Scientist: Let's open on the starting design, a minibinder of 86 residues against a cyclophilin-like domain-containing protein from Bacteria. Here are the two sequences.
Target: MGCAPHSTEPNPAESTENIAAMPAPAPQNSREDTANQISIRAGETVFTATLADNSSAQALKDLLRAGPLTVDLHDYNNMEKVGTLGTTLPENDERITTGPGDLILYQGNSLCIYYDTNTWDFTRLGKINGVTQAELKQALGEGDISVTLELLIPQ
Starting binder: QNPVFNDPAYQEEMALRGFNFLLGKGREALAEEYPGESDEALDQAVEQPIEELVEIFVKAGMSEEDAERVAAQMRKERKAALKAAQ

Predicted structure:
């Protein structure tokens, strides 16, 4: 009856050690962490991105289980790259202020990769890991570019 | 593939989203050029571009009624965004 498992995990290392002894933590971390990771290939550059925890991102993940997805993007106002997914995914619009690397589902049918700040009603799909605006603009270029999304699954 | 780009509601919403970005960039540039300027003065300075964009929309074939509705929504969104940032 105590709050021990909930409020008295004051030394998770000791409790975690017992839990870690039963399951294998290193293989678990590799497999579970990459379950929400995708790669985005743009020309010679490959980014990784972390998918959001919502039904829209899950639908994208389900789409990528069938294989890599190539999206033809064009620049919009030097604000984002945008292109159609070729299908419609569930929407979960919220008021969002974007930043570099934000992956947005727009109107249920379009992928946006954001460079810059815009406040609007968007569905978040995820975010490119550890990228600056300058790095992203350099990799994607000024014009049209095709990107390929793929699940990042350890072999 | 093409039917979504033929949807006038999709195109209108995309234009509003893009104009919201450009107005925000304009306001940032003015704030940098005139540090210490009040939010009210900065808001007033960006109202002129919205009216000019309405003229551009009408020249591009949008009805005057639709262009005024878009402009009213843009003004509302800009004022709400600026107050939320303060």
């Amino acid at each position: 009856m105590g709050c021990a498992p909930h409020s008295t995990e004051p030394n998770p290392a000791e409790s975690t050690e017992n839990i870690a002894a039963m399951p294998a933590p290193a293989p678990q971390n590799s497999r579970e962490d990459t379950a929400n990771q995708i790669s985005i290939r743009a020309g010679e550059t490959v980014f990784t991105a972390t998918l959001a925890d919502n039904s829209s991102a899950q639908a994208l993940k389900d789409l990528l289980r069938a294989g890599p997805l190539t999206v033809d993007l064009h620049d919009y106002n030097n604000m984002e790259k945008v292109g159609t997914l070729g299908t419609t995914l569930p929407e979960n619009d919220e008021r969002i202020t974007t930043g570099p690397g934000d992956l947005i589902l727009y109107q249920g049918n379009s992928l946006c990769i954001y460079y810059d700040t815009n406040t609007w009603d968007f569905t978040r799909l995820g975010k490119i890991n550890g990228v600056t605006q300058a790095e992203l603009k350099q990799a994607l270029g000024e014009g049209d570019i095709s990107v390929t999304l793929e699940l990042l699954i350890p072999q | 593939q093409n039917p979504v780009f033929n949807d006038p509601a999709y195109q209108e919403e995309m234009a509003l989203r893009g104009f919201n970005f450009l107005l925000g960039k304009g306001r940032e540039a003015l704030a940098e050029e005139y540090p210490g300027e009040s939010d009210e003065a900065l808001d007033q300075a960006v109202e002129q571009p919205i009216e000019e964009l309405v003229e551009i929309f009408v020249k591009a074939g949008m009805s005057e009624e639709d262009a005024e509705r878009v402009a009213a929504q843009m003004r509302k969104e800009r004022k709400a965004a600026l107050k939320a940032a303060q």
How does it sit?

Colleague: Mostly through its first helix, which lies over target strands and the loops beside them. On the binder, Y10, E13, M14, L16 and R17 meet a patch that includes the target's Y76, Y106 and W120. R17 also forms a salt bridge with target E80. Further along, N20 and F21 reach the loop around target N118, and K25 pairs with target D116. Outside that helix, V4 touches target N109, and E77 on the third helix pairs with target R95. Both the structures and the verdicts on binding come from computer models of the complex, not from experiments.

Scientist: The first mutant has three changes on helix 1: Y to K at position 10, R to N at position 17 and L to F at position 22. How does it fare?

Colleague: It is much less likely to bind, by the model, so the starting design remains the running best. Y10 was resting against target Y106 and Q107 and hydrogen bonding to S110, while L22 only grazed N77. R17 had the salt bridge to E80 and contacts with Y106, W120 and F122. The mutant's pose is too uncertain to show what replaces them. One likely factor is that N is neutral and cannot restore the charge pairing with E80.

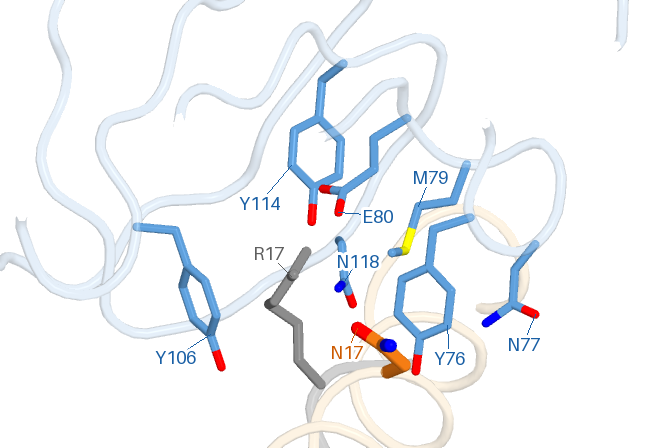
R to N at position 17, with target residues including Y76, E80, Y106 and N118; the old side chain is gray, the new one orange and the target blue. These views use one predicted model apiece and draw its polar contacts as dashes; a bond that most other predictions lack is treated as absent in the text.

Scientist: Next, Y to F at position 10 together with F to L at position 21, both on helix 1.

Colleague: Computed binding goes down sharply, and the running best is unchanged. F21 sits among target N77, M79, D116 and N118, and its backbone hydrogen bonds to N118. The model cannot place this mutant reliably, so the new contacts are unknown. L is smaller than F and not aromatic, which may leave that pocket of contacts less well filled, but the two changes are not separated here.

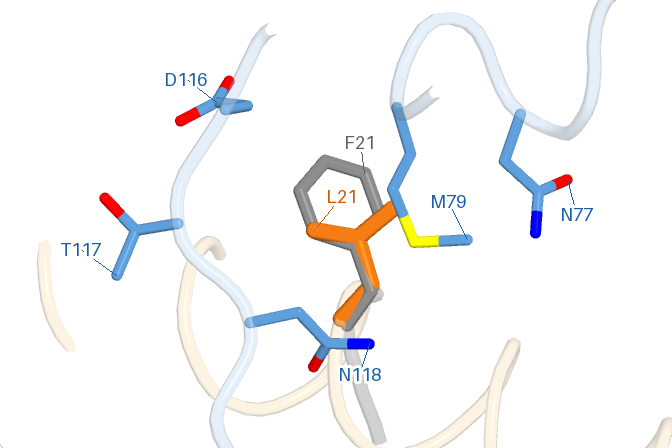
F to L at position 21, laid onto the earlier pose near target N77, M79, D116, T117 and N118.

Scientist: What about E to I at position 13, A to S at position 15 and G to Y at position 18?

Colleague: This mutant comes out behind in the prediction, and the running best stays. E13 had hydrogen bonds to target Y106 and W120; I13 only lies against Y106 and Q107. Y18 gains contact with Y76, N77 and M79, yet F21 loses its backbone hydrogen bond to N118. S15 touches Y76 as slightly as A15 did. The lost polar contacts at position 13 may matter, since the side chain of I cannot hydrogen bond.

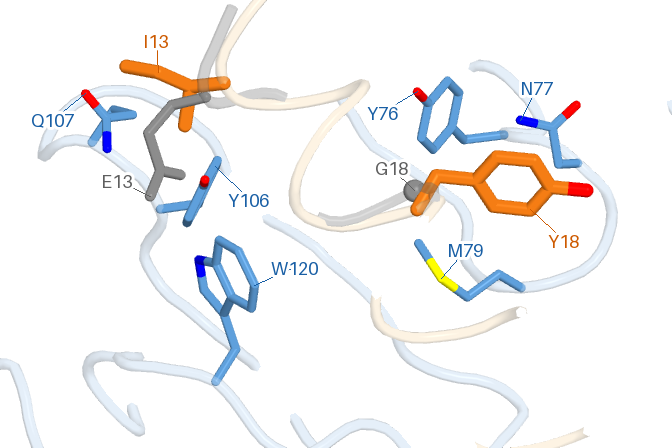
E to I at position 13 and G to Y at position 18, with target Y76, N77, M79, Y106, Q107 and W120.

Scientist: Now L to A at position 16, N to R at position 20 and K to P at position 25.

Colleague: Together they are predicted to be strongly deleterious, so nothing carries forward. L16 covers target W120, N20 hydrogen bonds to N118 and to the backbone of T119, and K25 pairs with D116. No trustworthy pose emerges for the mutant. P tends to disrupt helices, and position 25 is within one, so that is a plausible contributor.

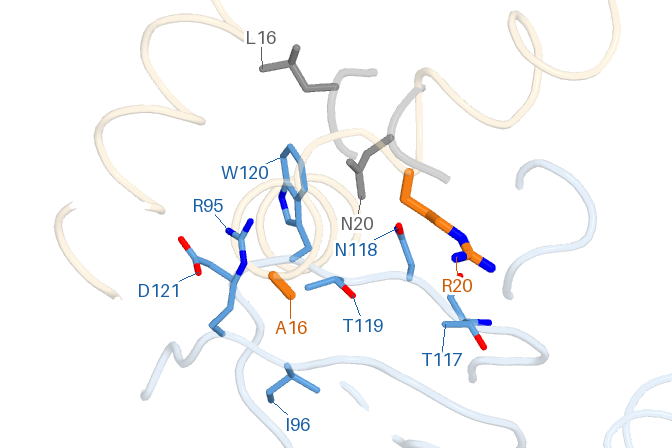
L to A at position 16 and N to R at position 20, laid onto the earlier pose near target R95, N118, T119 and W120.

Scientist: Then V to I at position 4, in the loop before helix 1, with E to D at position 13.

Colleague: Predicted affinity increases, and this mutant becomes the running best. I4 keeps the contact with target N109. D13 hydrogen bonds to Y106, Q107 and W120, where E13 reached only Y106 and W120. Keeping the acid in a shorter side chain seems to suit this spot, though the change at position 4 could share the credit.

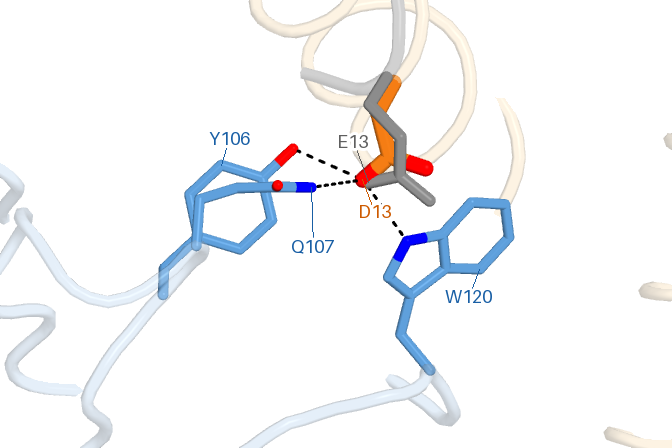
E to D at position 13, beside target Y106, Q107 and W120.

Scientist: On that background, L to I at position 16, R to Y at position 17 and A to R at position 84, on helix 3.

Colleague: By the model, this mutant is far less likely to bind, and the running best holds. R17 now also touches target Y76, besides its salt bridge to E80 and its hydrogen bond to Y114. A84 only skims T97 and T119. How the mutant would sit is unclear. Y is uncharged, so it presumably cannot replace the pairing with E80, whatever the other two changes do.

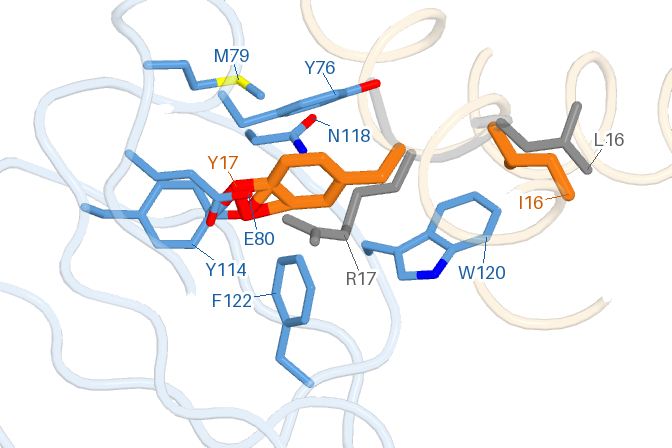
L to I at position 16 and R to Y at position 17, with target Y76, E80, Y114, N118, W120 and F122.

Scientist: And F to N at position 5, Y to S at position 10 and R to Q at position 17?

Colleague: It falls far behind in the prediction, leaving the running best in place. F5 had been resting against target G83 and T84, and Y10 against Y106 and Q107. The replacements have no dependable placement. Q is polar but neutral, so the loss of charge opposite E80 is again a reasonable suspect, alongside two lost aromatic side chains.

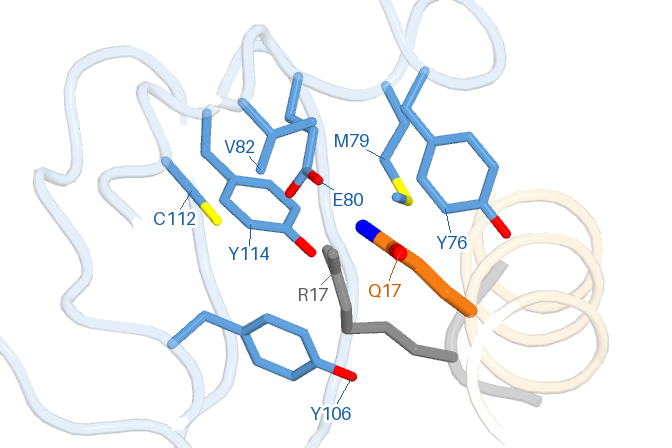
R to Q at position 17, laid onto the earlier pose near target Y76, E80, Y106 and Y114.

Scientist: Next come Y to F at position 10, N to R at position 20 and M to F at position 62, which is in a loop away from the target.

Colleague: The three are predicted to be beneficial together, and the mutant is the new running best. F10 still lies against target Y106 and Q107 but gives up the hydrogen bond to S110. R20 keeps its bond to the backbone of T119 and touches T119 and W120, despite having R95, another positive charge, nearby. E77 loses its salt bridge with R95. F62 has no steady contact with the target. F10 keeps the aromatic ring, which may be what counts there, but the gain cannot be assigned to one change.

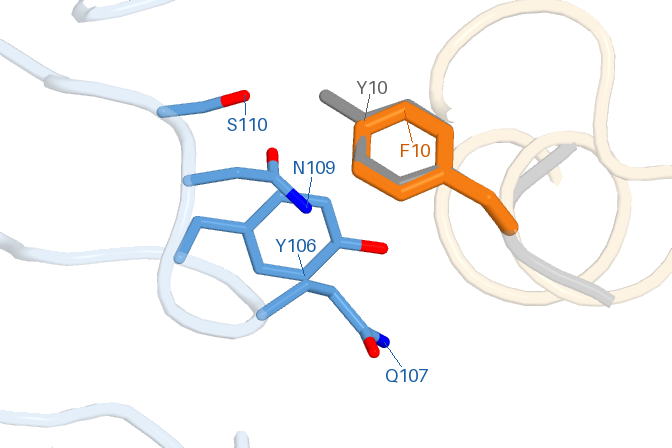
Y to F at position 10, with target Y106, Q107, N109 and S110.

Scientist: Now I to A at position 4, D to E at position 13 and L to I at position 16.

Colleague: Computed binding drops by a wide margin, and the running best stays. I4 was touching target N109, D13 was hydrogen bonding to Y106, Q107 and W120, and L16 was covering W120. The model does not settle on a pose, so their fate is unknown. A is much smaller than I, which may weaken the contact at position 4, but any of the three could be responsible.

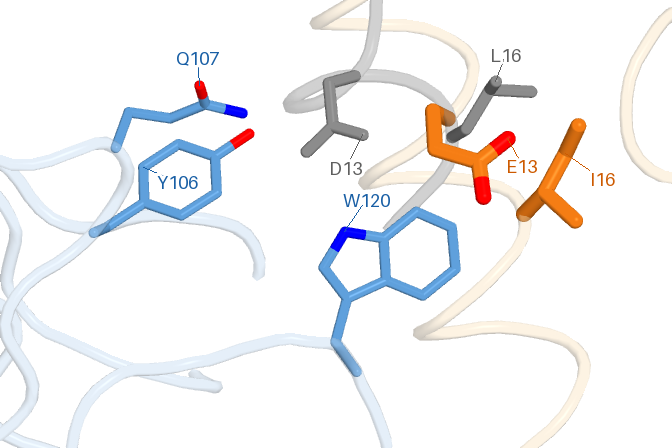
D to E at position 13 and L to I at position 16, laid onto the earlier pose near target Y106, Q107 and W120.

Scientist: What of changes away from the interface: Q to N at position 1, I to V at position 50 and M to Y at position 74?

Colleague: They are predicted to be neutral, so the running best is kept. None of the three positions has a lasting target contact before or after. L22 loses its touch on target N77, with no visible effect on the verdict.

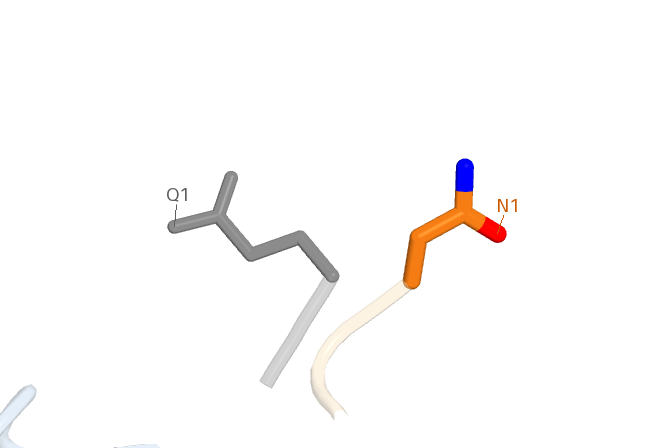
Q to N at position 1, where no target residue is close enough to be drawn.

Scientist: Staying away from the interface, Q to E at positions 44 and 48, both on helix 2, with M to Y at position 74 again.

Colleague: This mutant comes out far ahead in the prediction and becomes the running best. None of the three touches the target steadily. Elsewhere, N2 gains contact with target T84, R20 hydrogen bonds to T119, and F21 regains its backbone bond to N118, while M14 loses contact with V82 and Y106. Those shifts do not clearly explain so large a gain. Y74 was also in the neutral mutant, which hints that the two E residues matter more, without proving it.

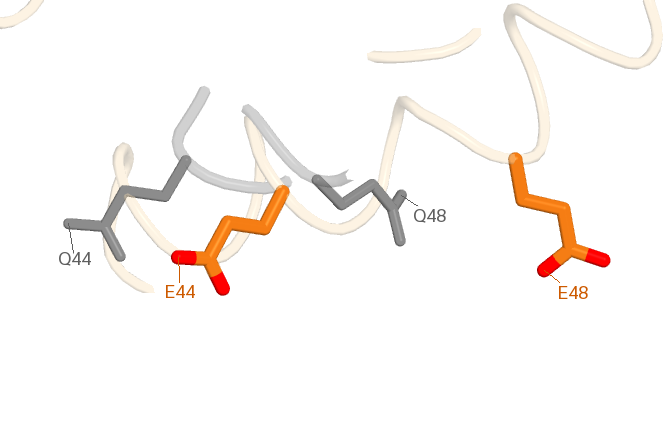
Q to E at positions 44 and 48, with the old binder laid onto the new pose and no target residue close enough to be drawn.

Scientist: Next, F to H at position 5, D to T at position 13 and A to L at position 15.

Colleague: Predicted affinity decreases greatly, and nothing is carried forward. F5 was against target G83, D13 was bonded to Y106, Q107 and W120, and A15 was barely in reach of Y76. The mutant's own contacts cannot be read with confidence. T lacks the negative charge of D, which may count against it at position 13.

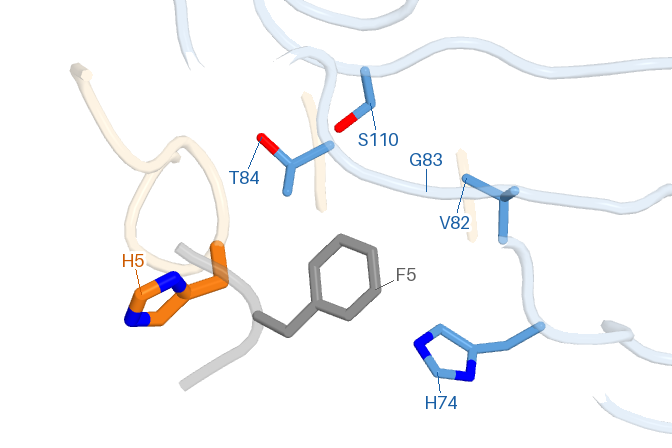
F to H at position 5, laid onto the earlier pose near target H74, V82, G83, T84 and S110.

Scientist: Then R to D at position 17, F to T at position 21 and E to H at position 77.

Colleague: The model rates this mutant much less likely to bind, so the running best is untouched. R17 pairs with target E80, F21 fills the area by N77, M79, D116 and N118, and E77 has its salt bridge with R95 again. The new pose is unresolved. D17 would put a negative charge where a positive one met E80, so repulsion is a likely part of the problem.

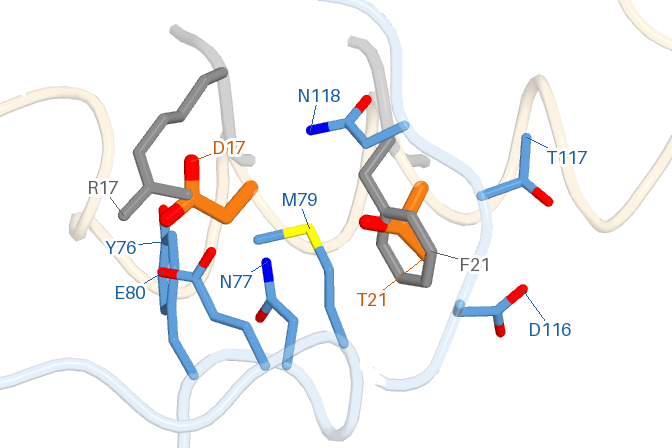
R to D at position 17 and F to T at position 21, laid onto the earlier pose near target Y76, E80, D116 and N118.

Scientist: How about F to K at position 10, A to G at position 15 and F to I at position 21?

Colleague: Strongly deleterious, according to the prediction, and the running best stands. F10 was resting on target Y106 and Q107, and F21 on N77, M79, D116 and N118. What the replacements touch is not resolved. Both F residues give way to side chains without a ring, which may cost aromatic contact at each end.

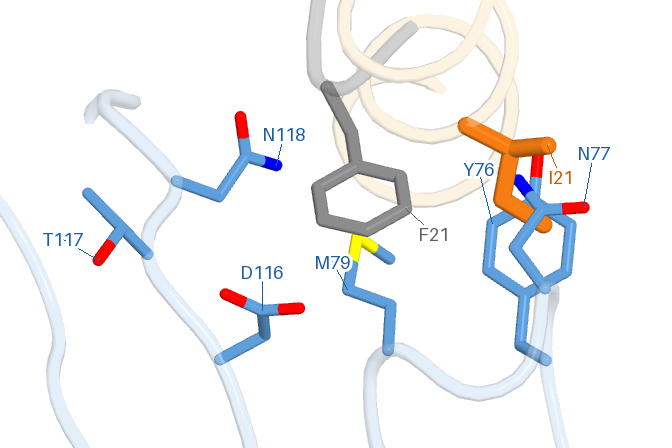
F to I at position 21, laid onto the earlier pose near target Y76, N77, M79, D116 and N118.

Scientist: Now D to L at position 13, R to L at position 17 and F to P at position 21.

Colleague: This one lands far behind the running best, which does not change. The hydrogen bonds of D13, the salt bridge from R17 to target E80 and the contacts of F21 are all put at risk, and no firm pose shows what remains. L is uncharged and cannot hydrogen bond through its side chain, so it probably serves poorly at both 13 and 17.

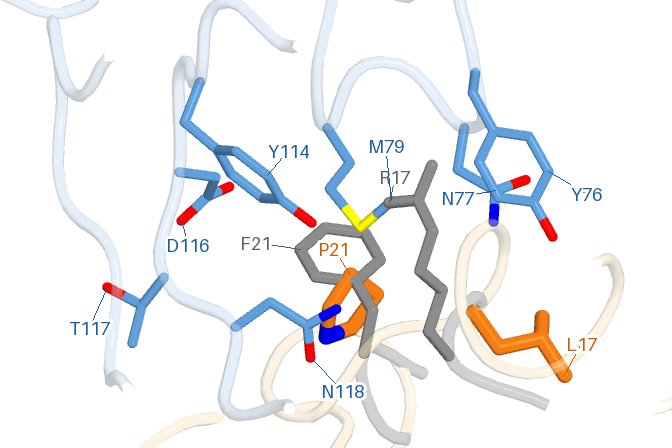
R to L at position 17 and F to P at position 21, laid onto the earlier pose near target Y76, Y114, D116 and N118.

Scientist: Next, L to Q at position 16, G to Q at position 18 and E to D at position 77.

Colleague: Computed binding goes down heavily, and the running best remains. Here the pose is readable. Q16 still lies against target W120, and Q18 gains contact with Y76. D77, however, has no steady contact where E77 paired with R95, and R17 loses its touch on Y76. The shorter D may not reach R95, but the contacts alone do not account for the size of the fall.

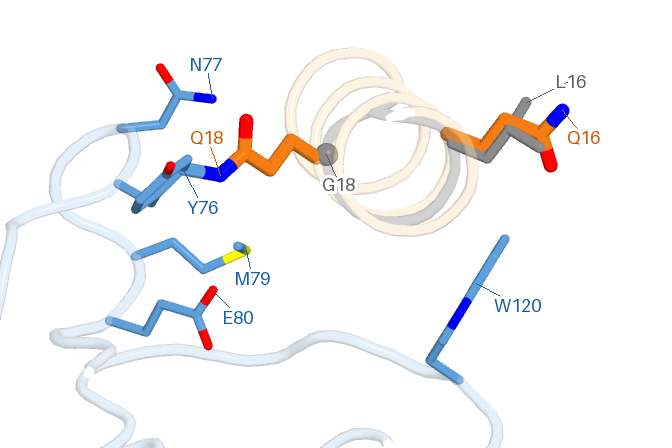
L to Q at position 16 and G to Q at position 18, with target Y76, N77, M79, E80 and W120.

Scientist: And F to Y at position 10 with R to N at position 20, which restores the starting residues at both?

Colleague: The mutant is much less likely to bind, by the model, and is not kept. Y10 recovers its hydrogen bond to target S110, and N20 its bond to N118. Against that, R20's contact with T119 goes, V70 leaves W120, and E77 loses R95. The regained hydrogen bonds evidently do not compensate, though the contacts give no full reason.

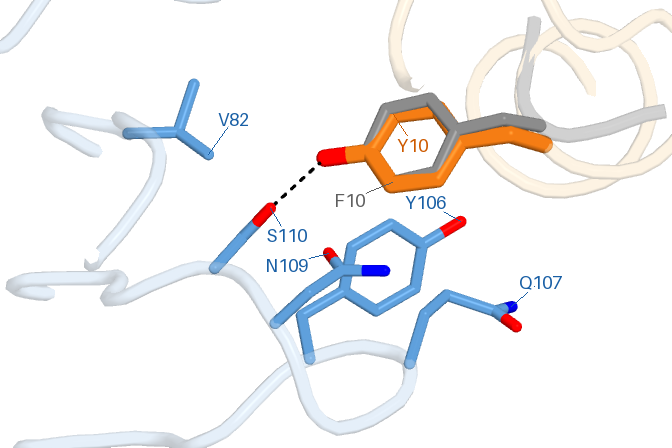
F to Y at position 10, with target V82, Y106, Q107, N109 and S110.

Scientist: So which design ends up as the overall best?

Colleague: The one that took E at positions 44 and 48 and Y at position 74, on top of the earlier gains. It is predicted to be far ahead of the starting design.
Final binder: QNPIFNDPAFQEDMALRGFRFLLGKGREALAEEYPGESDEALDEAVEEPIEELVEIFVKAGFSEEDAERVAAQYRKERKAALKAAQ

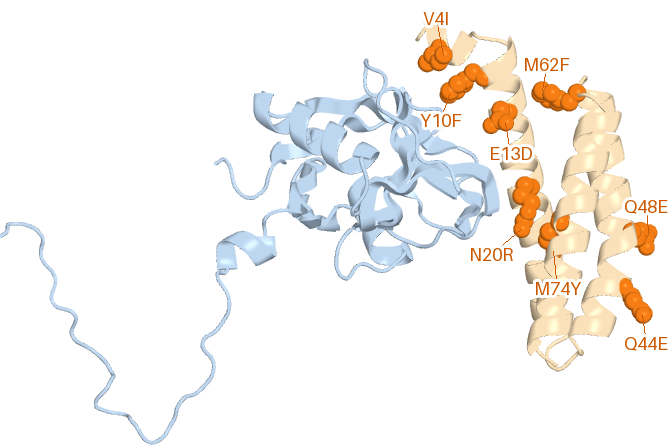
The whole final complex, with the target pale blue, the binder pale orange and the side chains that differ from the start as orange spheres.

Scientist: What does this target want from a binder, then?

Colleague: The predictions favor a first helix that carries most of the interface. At position 17 they favor R, facing target E80: N, Q, Y, L and D all fall far behind, though always with other changes. At position 21 they favor F, beside target N77, M79, D116 and N118; L, I, T and P all appear in losing mutants. Position 16 seems to want L against W120, since A, I and Q do no better in company.

Scientist: And the positions that did change?

Colleague: Position 13 favors a short acid, D, near Y106, Q107 and W120, while I, L and T are best avoided. Position 10 favors an aromatic residue, with F doing well beside R20; K and S look poor. R at position 20 is acceptable in that setting, even near R95, but it also appears in a losing mutant with A16 and P25. Keeping F at position 5, K at position 25 and E at position 77 is sensible but less certain, because their replacements were never tested alone. Away from the interface, E at positions 44 and 48 is favored for reasons the contacts do not reveal.